Student: The target is a RimJ/RimL family protein N-acetyltransferase from Paenibacillus.

Target sequence: MNLLDNNLRLRPIIMPEDVAIAIPWYLDPEVLYYSEGGESSTKYDSDRVQAMYNYLLNKAEVYIIEVDTKNGWLPIGDVSLFHESGVPIVIGNPEYRSKGIGKRVIQLIINRAKELGRKNISTNGIYTFNERSCRLFESLGFTMVERFIDDDGNECYRFNLVL

Starting nanobody, numbered sequentially along the chain: QVQLVESGGGLVQSGDSLRLSCTASGRTFSDMIMGWYRQAPGKRRELVADIAGTGTTNYADSVKGRFTISRDNTKDTVYLQMNSLKPEDTAVYYCNAKIFKDFGKYWGKGTQVTVSS

Modelled complex:
Amino acid sequence: MNLLDNNLRLRPIIMPEDVAIAIPWYLDPEVLYYSEGGESSTKYDSDRVQAMYNYLLNKAEVYIIEVDTKNGWLPIGDVSLFHESGVPIVIGNPEYRSKGIGKRVIQLIINRAKELGRKNISTNGIYTFNERSCRLFESLGFTMVERFIDDDGNECYRFNLVL
Amino acid sequence: QVQLVESGGGLVQSGDSLRLSCTASGRTFSDMIMGWYRQAPGKRRELVADIAGTGTTNYADSVKGRFTISRDNTKDTVYLQMNSLKPEDTAVYYCNAKIFKDFGKYWGKGTQVTVSS
Repeated sequence: MNLLDNNLRLRPIIMPEDVAIAIPWYLDPEVLYYSEGGESSTKYDSDRVQAMYNYLLNKAEVYIIEVDTKNGWLPIGDVSLFHESGVPIVIGNPEYRSKGIGKRVIQLIINRAKELGRKNISTNGIYTFNERSCRLFESLGFTMVERFIDDDGNECYRFNLVL
Repeated sequence: QVQLVESGGGLVQSGDSLRLSCTASGRTFSDMIMGWYRQAPGKRRELVADIAGTGTTNYADSVKGRFTISRDNTKDTVYLQMNSLKPEDTAVYYCNAKIFKDFGKYWGKGTQVTVSS
């Protein structure tokens, strides 16, 4: 089911067709830096993006983020609502970053979680240096419930929202 | 929790071969991107090679043609075959596992490889 906010929608991923659309998002160094805890050597080709989405579909509802343009709905990123913990979000098109879209996307996910009868939503881990992501979740009422260190020695937060 | 145990390091001469092994436990191995990194004294840790669960590989330029990464999903093990070793390959080699967006990056304790000239 599409989740809609005016000119923004989250549509369920379509496999394998969406793999090709997503590859450029996962070649973006900014995306990898914040998701992988610094500089990343991982190269996401078609095979790895497909493997990633197949993994996510076993654990989560997976959505493509789209904006309505004069040329139709434009894919700009993805977001997943994990059945257990995790709400990873990627705004893959840099033209659409820092425009409040992340907040609108997570609000749609919050609404979906309420429809599913969830009692809360937790993020998995967010690196403390990823200040944009931390402020995004805080602006939506999430609170930090855990601070921990990953195997690289990077400090991480876990956030939670009671529904 | 993922535990990674490396083996196979040692002291060898220039031109020799070594094979490193790393066994993983705790989560589904085929979901992991497995990798080998190395760190020489005074240098940053760098990727040597990695391999997706489907078998697709990636290599650092400095090891292409000499090193081969492989995995055996039935034994939850990743291997690094290192041929034509050079003194520049001397480092601690670390096994690494990553799991897509399900937050997790895991390291072994490392195994020393020393290549004498």

Tutor: All structures and binding outcomes here are computed, not measured.

Student: The first trial pairs N58K in CDR2 with D102E in CDR3. Would that hurt the binder's grip?

Tutor: No, it is predicted to improve it. Asn58 only grazes the target, whereas the longer Lys58 packs against target Thr42 and Arg48 and hydrogen-bonds to the backbone of target Lys43. Glu102 gives up the aspartate's hydrogen bonds to target Tyr55 and Asn124. Neither mutation can be credited alone, and both enter the baseline.

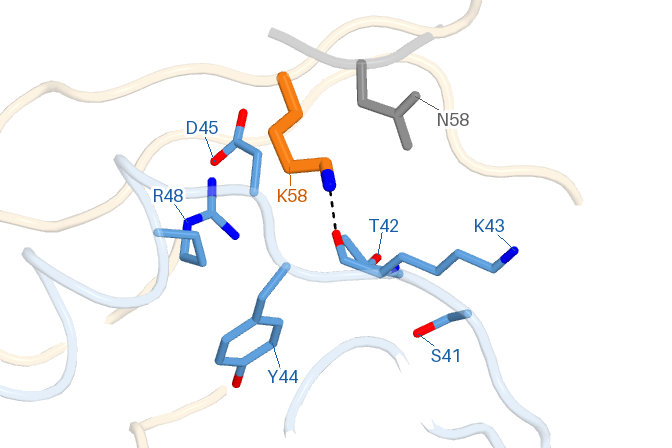
N58K near target Thr42, Lys43 and Arg48, with the old side chain gray, the new one orange and target residues blue. Only one of the repeated predictions is pictured each time, with dashes for its possible hydrogen bonds; the text follows the consensus of the predictions, so the two can differ.

Student: How does D50H, in CDR2, alter the interaction?

Tutor: The predicted interaction is greatly diminished. Asp50 forms a salt bridge with target Arg48, and with histidine the binder has no reliable modelled placement. That suggests the negative charge matters, so Asp50 stays.

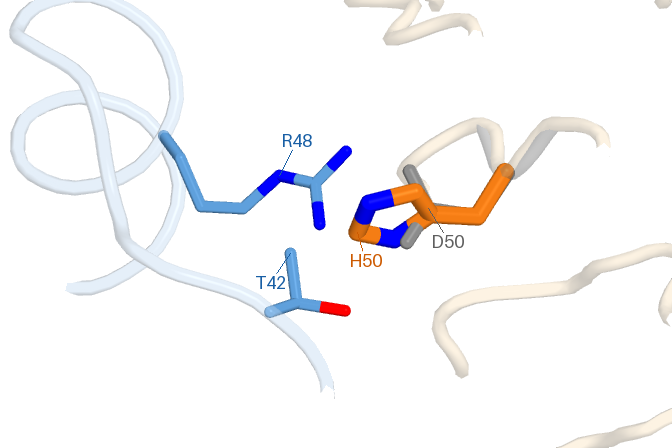
D50H laid onto the earlier design's pose, beside target Thr42 and Arg48.

Student: Can I33F in CDR1, together with I51R in CDR2, out-bind the baseline?

Tutor: No, it falls far short in the prediction. Both isoleucines only brush target Arg48. Phe33 packs against it, Arg51 finds no lasting partner, and binder Lys58 loses target Thr42. Crowding or a disturbed nanobody fold could be responsible, but the mutations can't be separated.

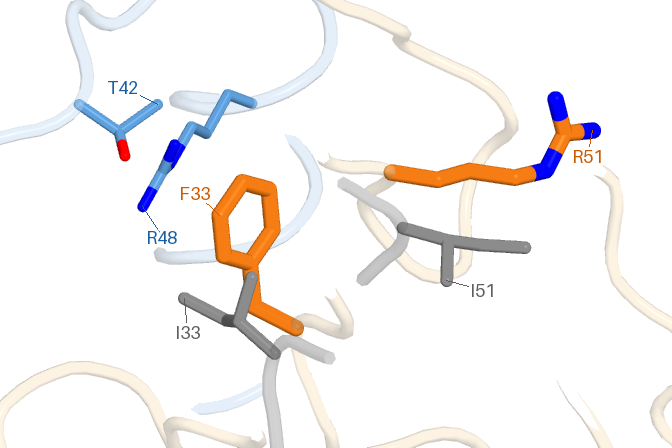
I33F and I51R with target Thr42 and Arg48.

Student: What's the binding outcome of F100T, in CDR3?

Tutor: A large predicted reduction. Phe100 lies against target Tyr44, Arg48, Ala51, Met52 and Tyr55, a largely helical patch suited to a broad, nonpolar side chain. Threonine keeps only Met52. The lost packing may contribute, though neighboring contacts shift too, so the ring may not be the whole explanation.

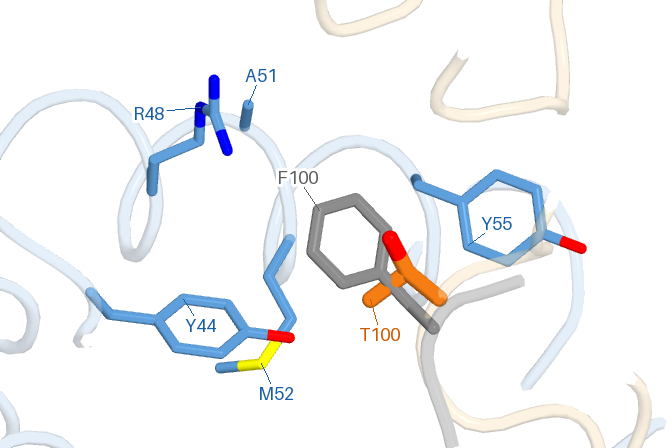
F100T among target Tyr44, Arg48, Ala51, Met52 and Tyr55.

Student: Does T54D, in CDR2, retain, exceed or fall short of the baseline's binding?

Tutor: It is predicted to exceed it. Thr54 skims target Ala51, while Asp54 packs against that helix residue. No salt bridge appears, so the contacts explain little of the gain. Asp54 joins the baseline.

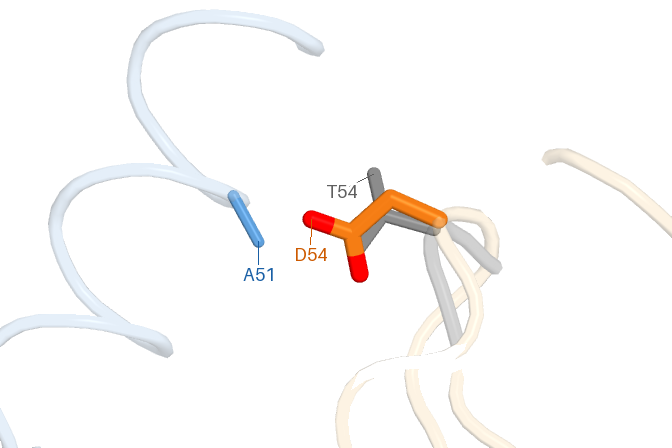
T54D beside target Ala51.

Student: Is K98R, in CDR3, an upgrade?

Tutor: No, the model makes it a sideways move. Both side chains form a salt bridge with target Glu36, but arginine also comes close to the like-charged target Arg48. Lys98 stays.

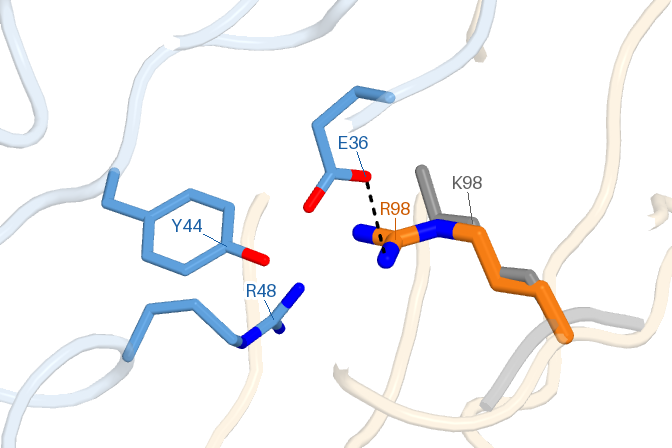
K98R with target Glu36, Tyr44 and Arg48.

Student: Would D54M hurt the binder's grip?

Tutor: Yes, it is expected to weaken binding. Methionine loses the aspartate's packing on target Ala51 and settles on nothing else. A long, greasy side chain seems a poorer fit here than a short, charged one.

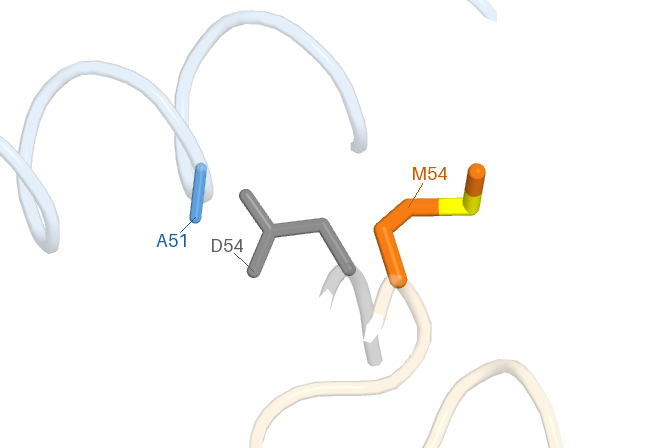
D54M beside target Ala51.

Student: How does F103A, in CDR3, alter the interaction?

Tutor: The predicted interaction is enhanced. Phe103 packs on target Gly125, Tyr127, Phe148, Asp150 and Cys156. Alanine gives up Phe148 and Asp150, but adds Ile126 and a backbone-to-backbone hydrogen bond with Gly125.

Next door, binder Glu102 gains a hydrogen bond to that glycine's backbone and a salt bridge with target Arg158. Removing the ring probably lets the loop settle closer, outweighing a new like-charge approach of binder Arg27 to Arg158. Ala103 enters the baseline.

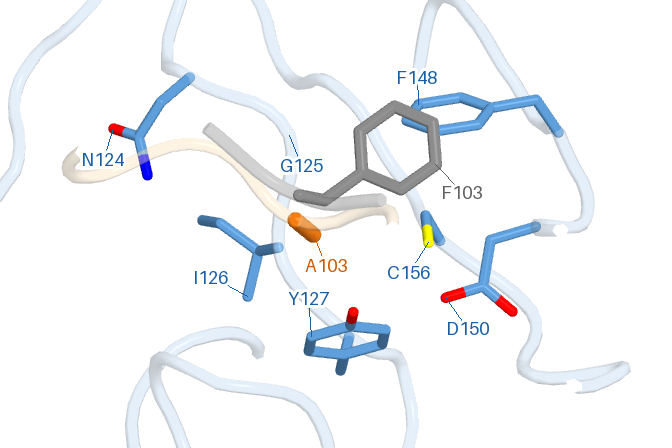
F103A near target Gly125, Ile126, Tyr127, Phe148 and Cys156.

Student: Can A103W out-bind that baseline?

Tutor: No, it is predicted to fall short. Tryptophan reaches target Phe148 and Asp150, but the backbone hydrogen bond to target Gly125 disappears, along with both polar links from binder Glu102. As with phenylalanine, bulk seems to keep the loop from making them.

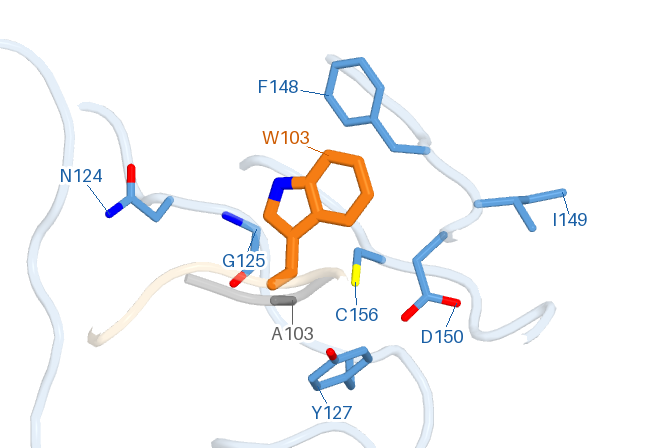
A103W near target Gly125, Phe148, Asp150 and Cys156.

Student: What's the binding outcome of K101R, in CDR3?

Tutor: No meaningful shift is predicted. Both residues pack along target Met52, Leu56 and Pro88, form a salt bridge with Asp78, and hydrogen-bond to Tyr26 and Asn124. Only packing on Tyr26 is lost. Either offers a nonpolar stem with a positive tip, and Lys101 stays.

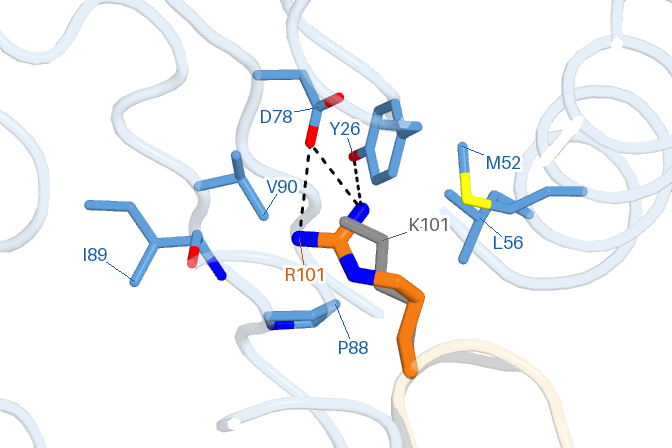
K101R among target Tyr26, Met52, Leu56, Asp78 and Pro88.

Student: Does F100S retain, exceed or fall short of the baseline's binding?

Tutor: It retains it, in the prediction. Of the ring's partners, serine keeps only target Tyr55. Binder Asp54 also loses target Ala51, while framework Tyr37 gains a hydrogen bond to the backbone of target Ser40. The contacts don't explain why serine is tolerated when threonine, on an earlier baseline, is not. Phe100 stays, but its ring appears dispensable here.

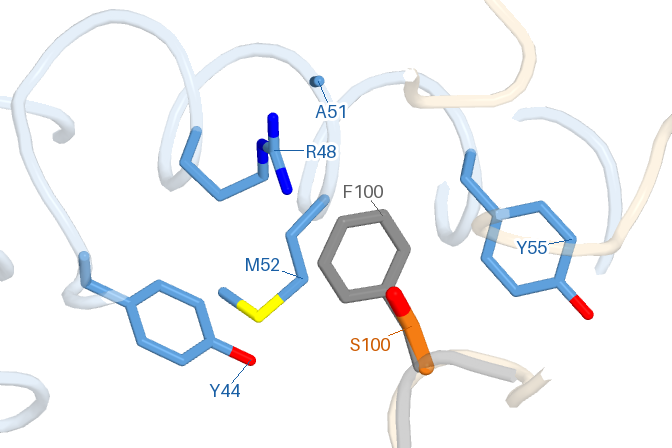
F100S among target Tyr44, Arg48, Ala51, Met52 and Tyr55.

Student: Is I33L with G104E, in CDR1 and CDR3, an upgrade?

Tutor: No, it's a predicted downgrade. Leu33 packs on target Arg48. Glu104 packs on target Phe148 and forms a salt bridge with Arg158, but loses the glycine's backbone hydrogen bond to Tyr127, which passes to binder Ala103. Binder Lys58, Lys101 and Lys105 also shed contacts.

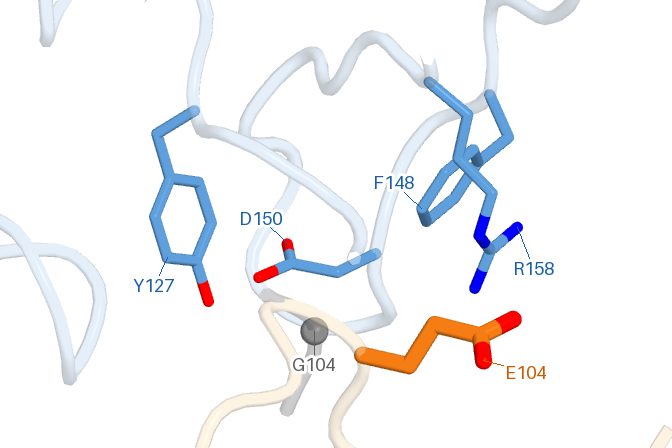
G104E near target Tyr127, Phe148, Asp150 and Arg158.

Student: Would I33L alone hurt the binder's grip?

Tutor: No, modelled binding holds steady. Leucine again packs on target Arg48, which isoleucine merely brushes, but earns no place in the baseline. This points to G104E as the liability in the pair, perhaps because the loop needs glycine's small size or flexibility.

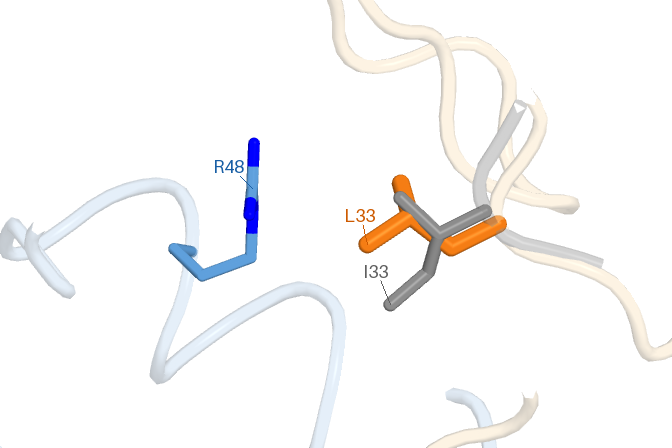
I33L beside target Arg48.

Student: How do D31T in CDR1 and F100I together alter the interaction?

Tutor: The predicted interaction is diminished. Thr31 keeps target Tyr55 but loses the aspartate's salt bridge with Lys59. Ile100 holds only Tyr55 of the ring's partners, and binder Asp54, Lys58 and Ile99 lose packing. Either mutation could be responsible.

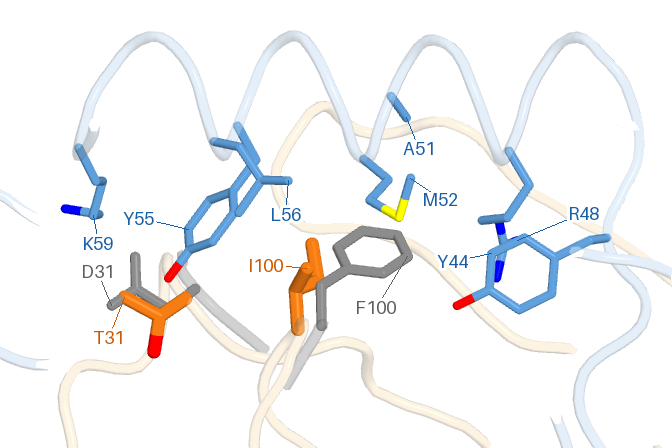
D31T and F100I near target Met52, Tyr55 and Lys59.

Student: Can I33V out-bind the baseline?

Tutor: No, it ties in the prediction. Valine, like isoleucine, hardly reaches target Arg48, and binder Thr56 gains packing on target Ala51. The position seems indifferent among these aliphatic residues, and Ile33 stays.

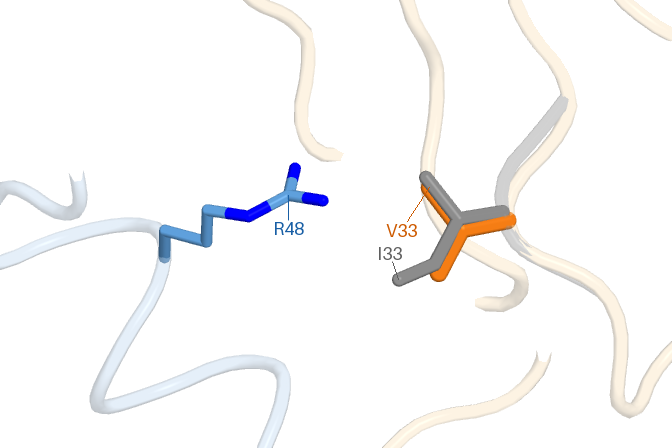
I33V beside target Arg48.

Student: What's the binding outcome of T56I, in CDR2?

Tutor: No meaningful predicted shift. Threonine skims target Asp47 and Ala51, and isoleucine just Asp47, so there is little to lose. Binder Asp54 slips off Ala51 at no evident cost, which suggests that contact isn't the whole reason aspartate helps. Thr56 stays.

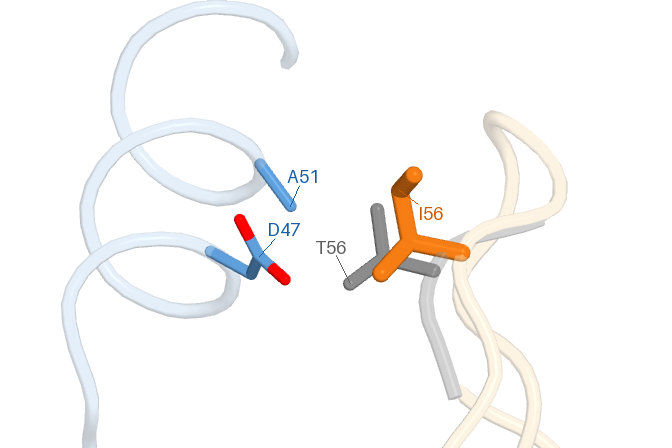
T56I beside target Asp47 and Ala51.

Student: Does F100M with G104Q retain, exceed or fall short of the baseline's binding?

Tutor: It is predicted to fall far short. Met100 keeps all the ring's partners except target Tyr44. Gln104 packs on target Phe148 but loses the backbone hydrogen bond to Tyr127, and binder Glu102 lets go of target Gly125 and Arg158. That fits a preference for Gly104, though neither mutation is isolated.

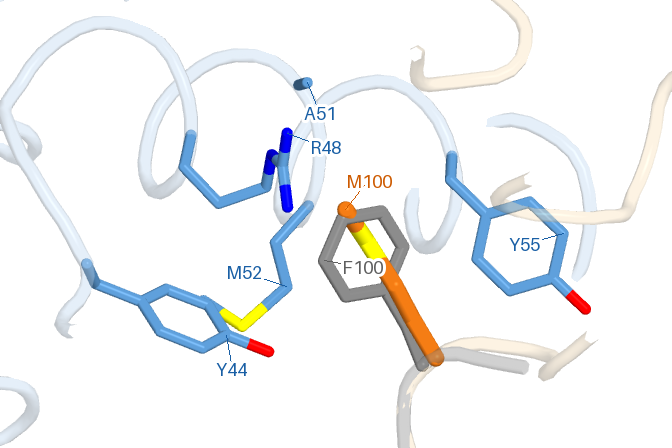
F100M among target Tyr44, Arg48, Ala51, Met52 and Tyr55.

Student: Is M32L in CDR1 with E102D an upgrade?

Tutor: No, it's predicted to be a sideways move. Neither residue at binder position 32 keeps contact with the target. Asp102 preserves glutamate's links to target Gly125 and Arg158, so either acid seems to serve. The baseline stands.

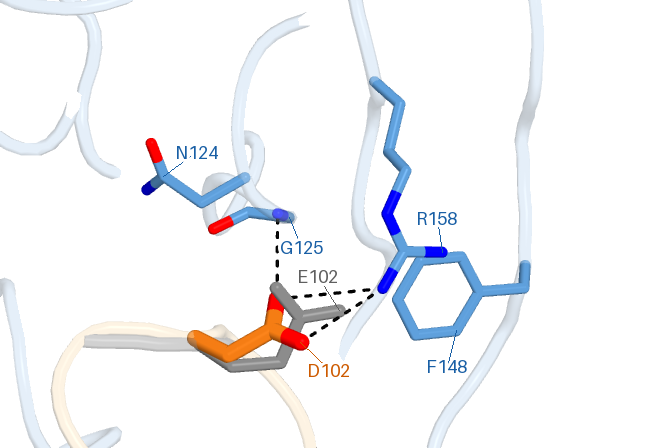
E102D near target Asn124, Gly125, Phe148 and Arg158.

Student: Which design is best overall, and what does this target want?

Tutor: The best carries T54D, N58K, D102E and F103A. It has a confidently modelled interface and is predicted to bind far better than the start.

Final sequence: QVQLVESGGGLVQSGDSLRLSCTASGRTFSDMIMGWYRQAPGKRRELVADIAGDGTTKYADSVKGRFTISRDNTKDTVYLQMNSLKPEDTAVYYCNAKIFKEAGKYWGKGTQVTVSS

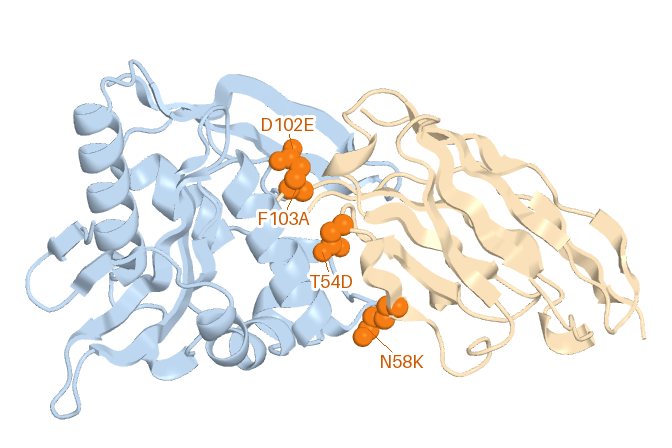
The final complex, with the target pale blue, the binder pale orange and the mutated side chains as orange spheres.

Tutor: The predictions favor a CDR3 that sits close against target Gly125 to Tyr127, with an acid at 102 facing target Arg158, a small alanine at 103 and glycine at 104. Lysine or arginine at 98 and 101 pairs with target Glu36 and Asp78, respectively. Phe100 covers the patch around target Met52 and Tyr55, although serine is tolerated.

In CDR2, they favor Asp50 opposite target Arg48, Asp54 beside target Ala51 and, less certainly, Lys58 reaching the backbone of target Lys43. Binder positions 33 and 56 accept modest aliphatic swaps.

They disfavor histidine at 50, methionine at 54, threonine at 100, large aromatics at 103, the I33F and I51R pair and, probably, long side chains at 104. Against this target, extra packing seems to count for less than letting the loop make its backbone hydrogen bonds and salt bridges.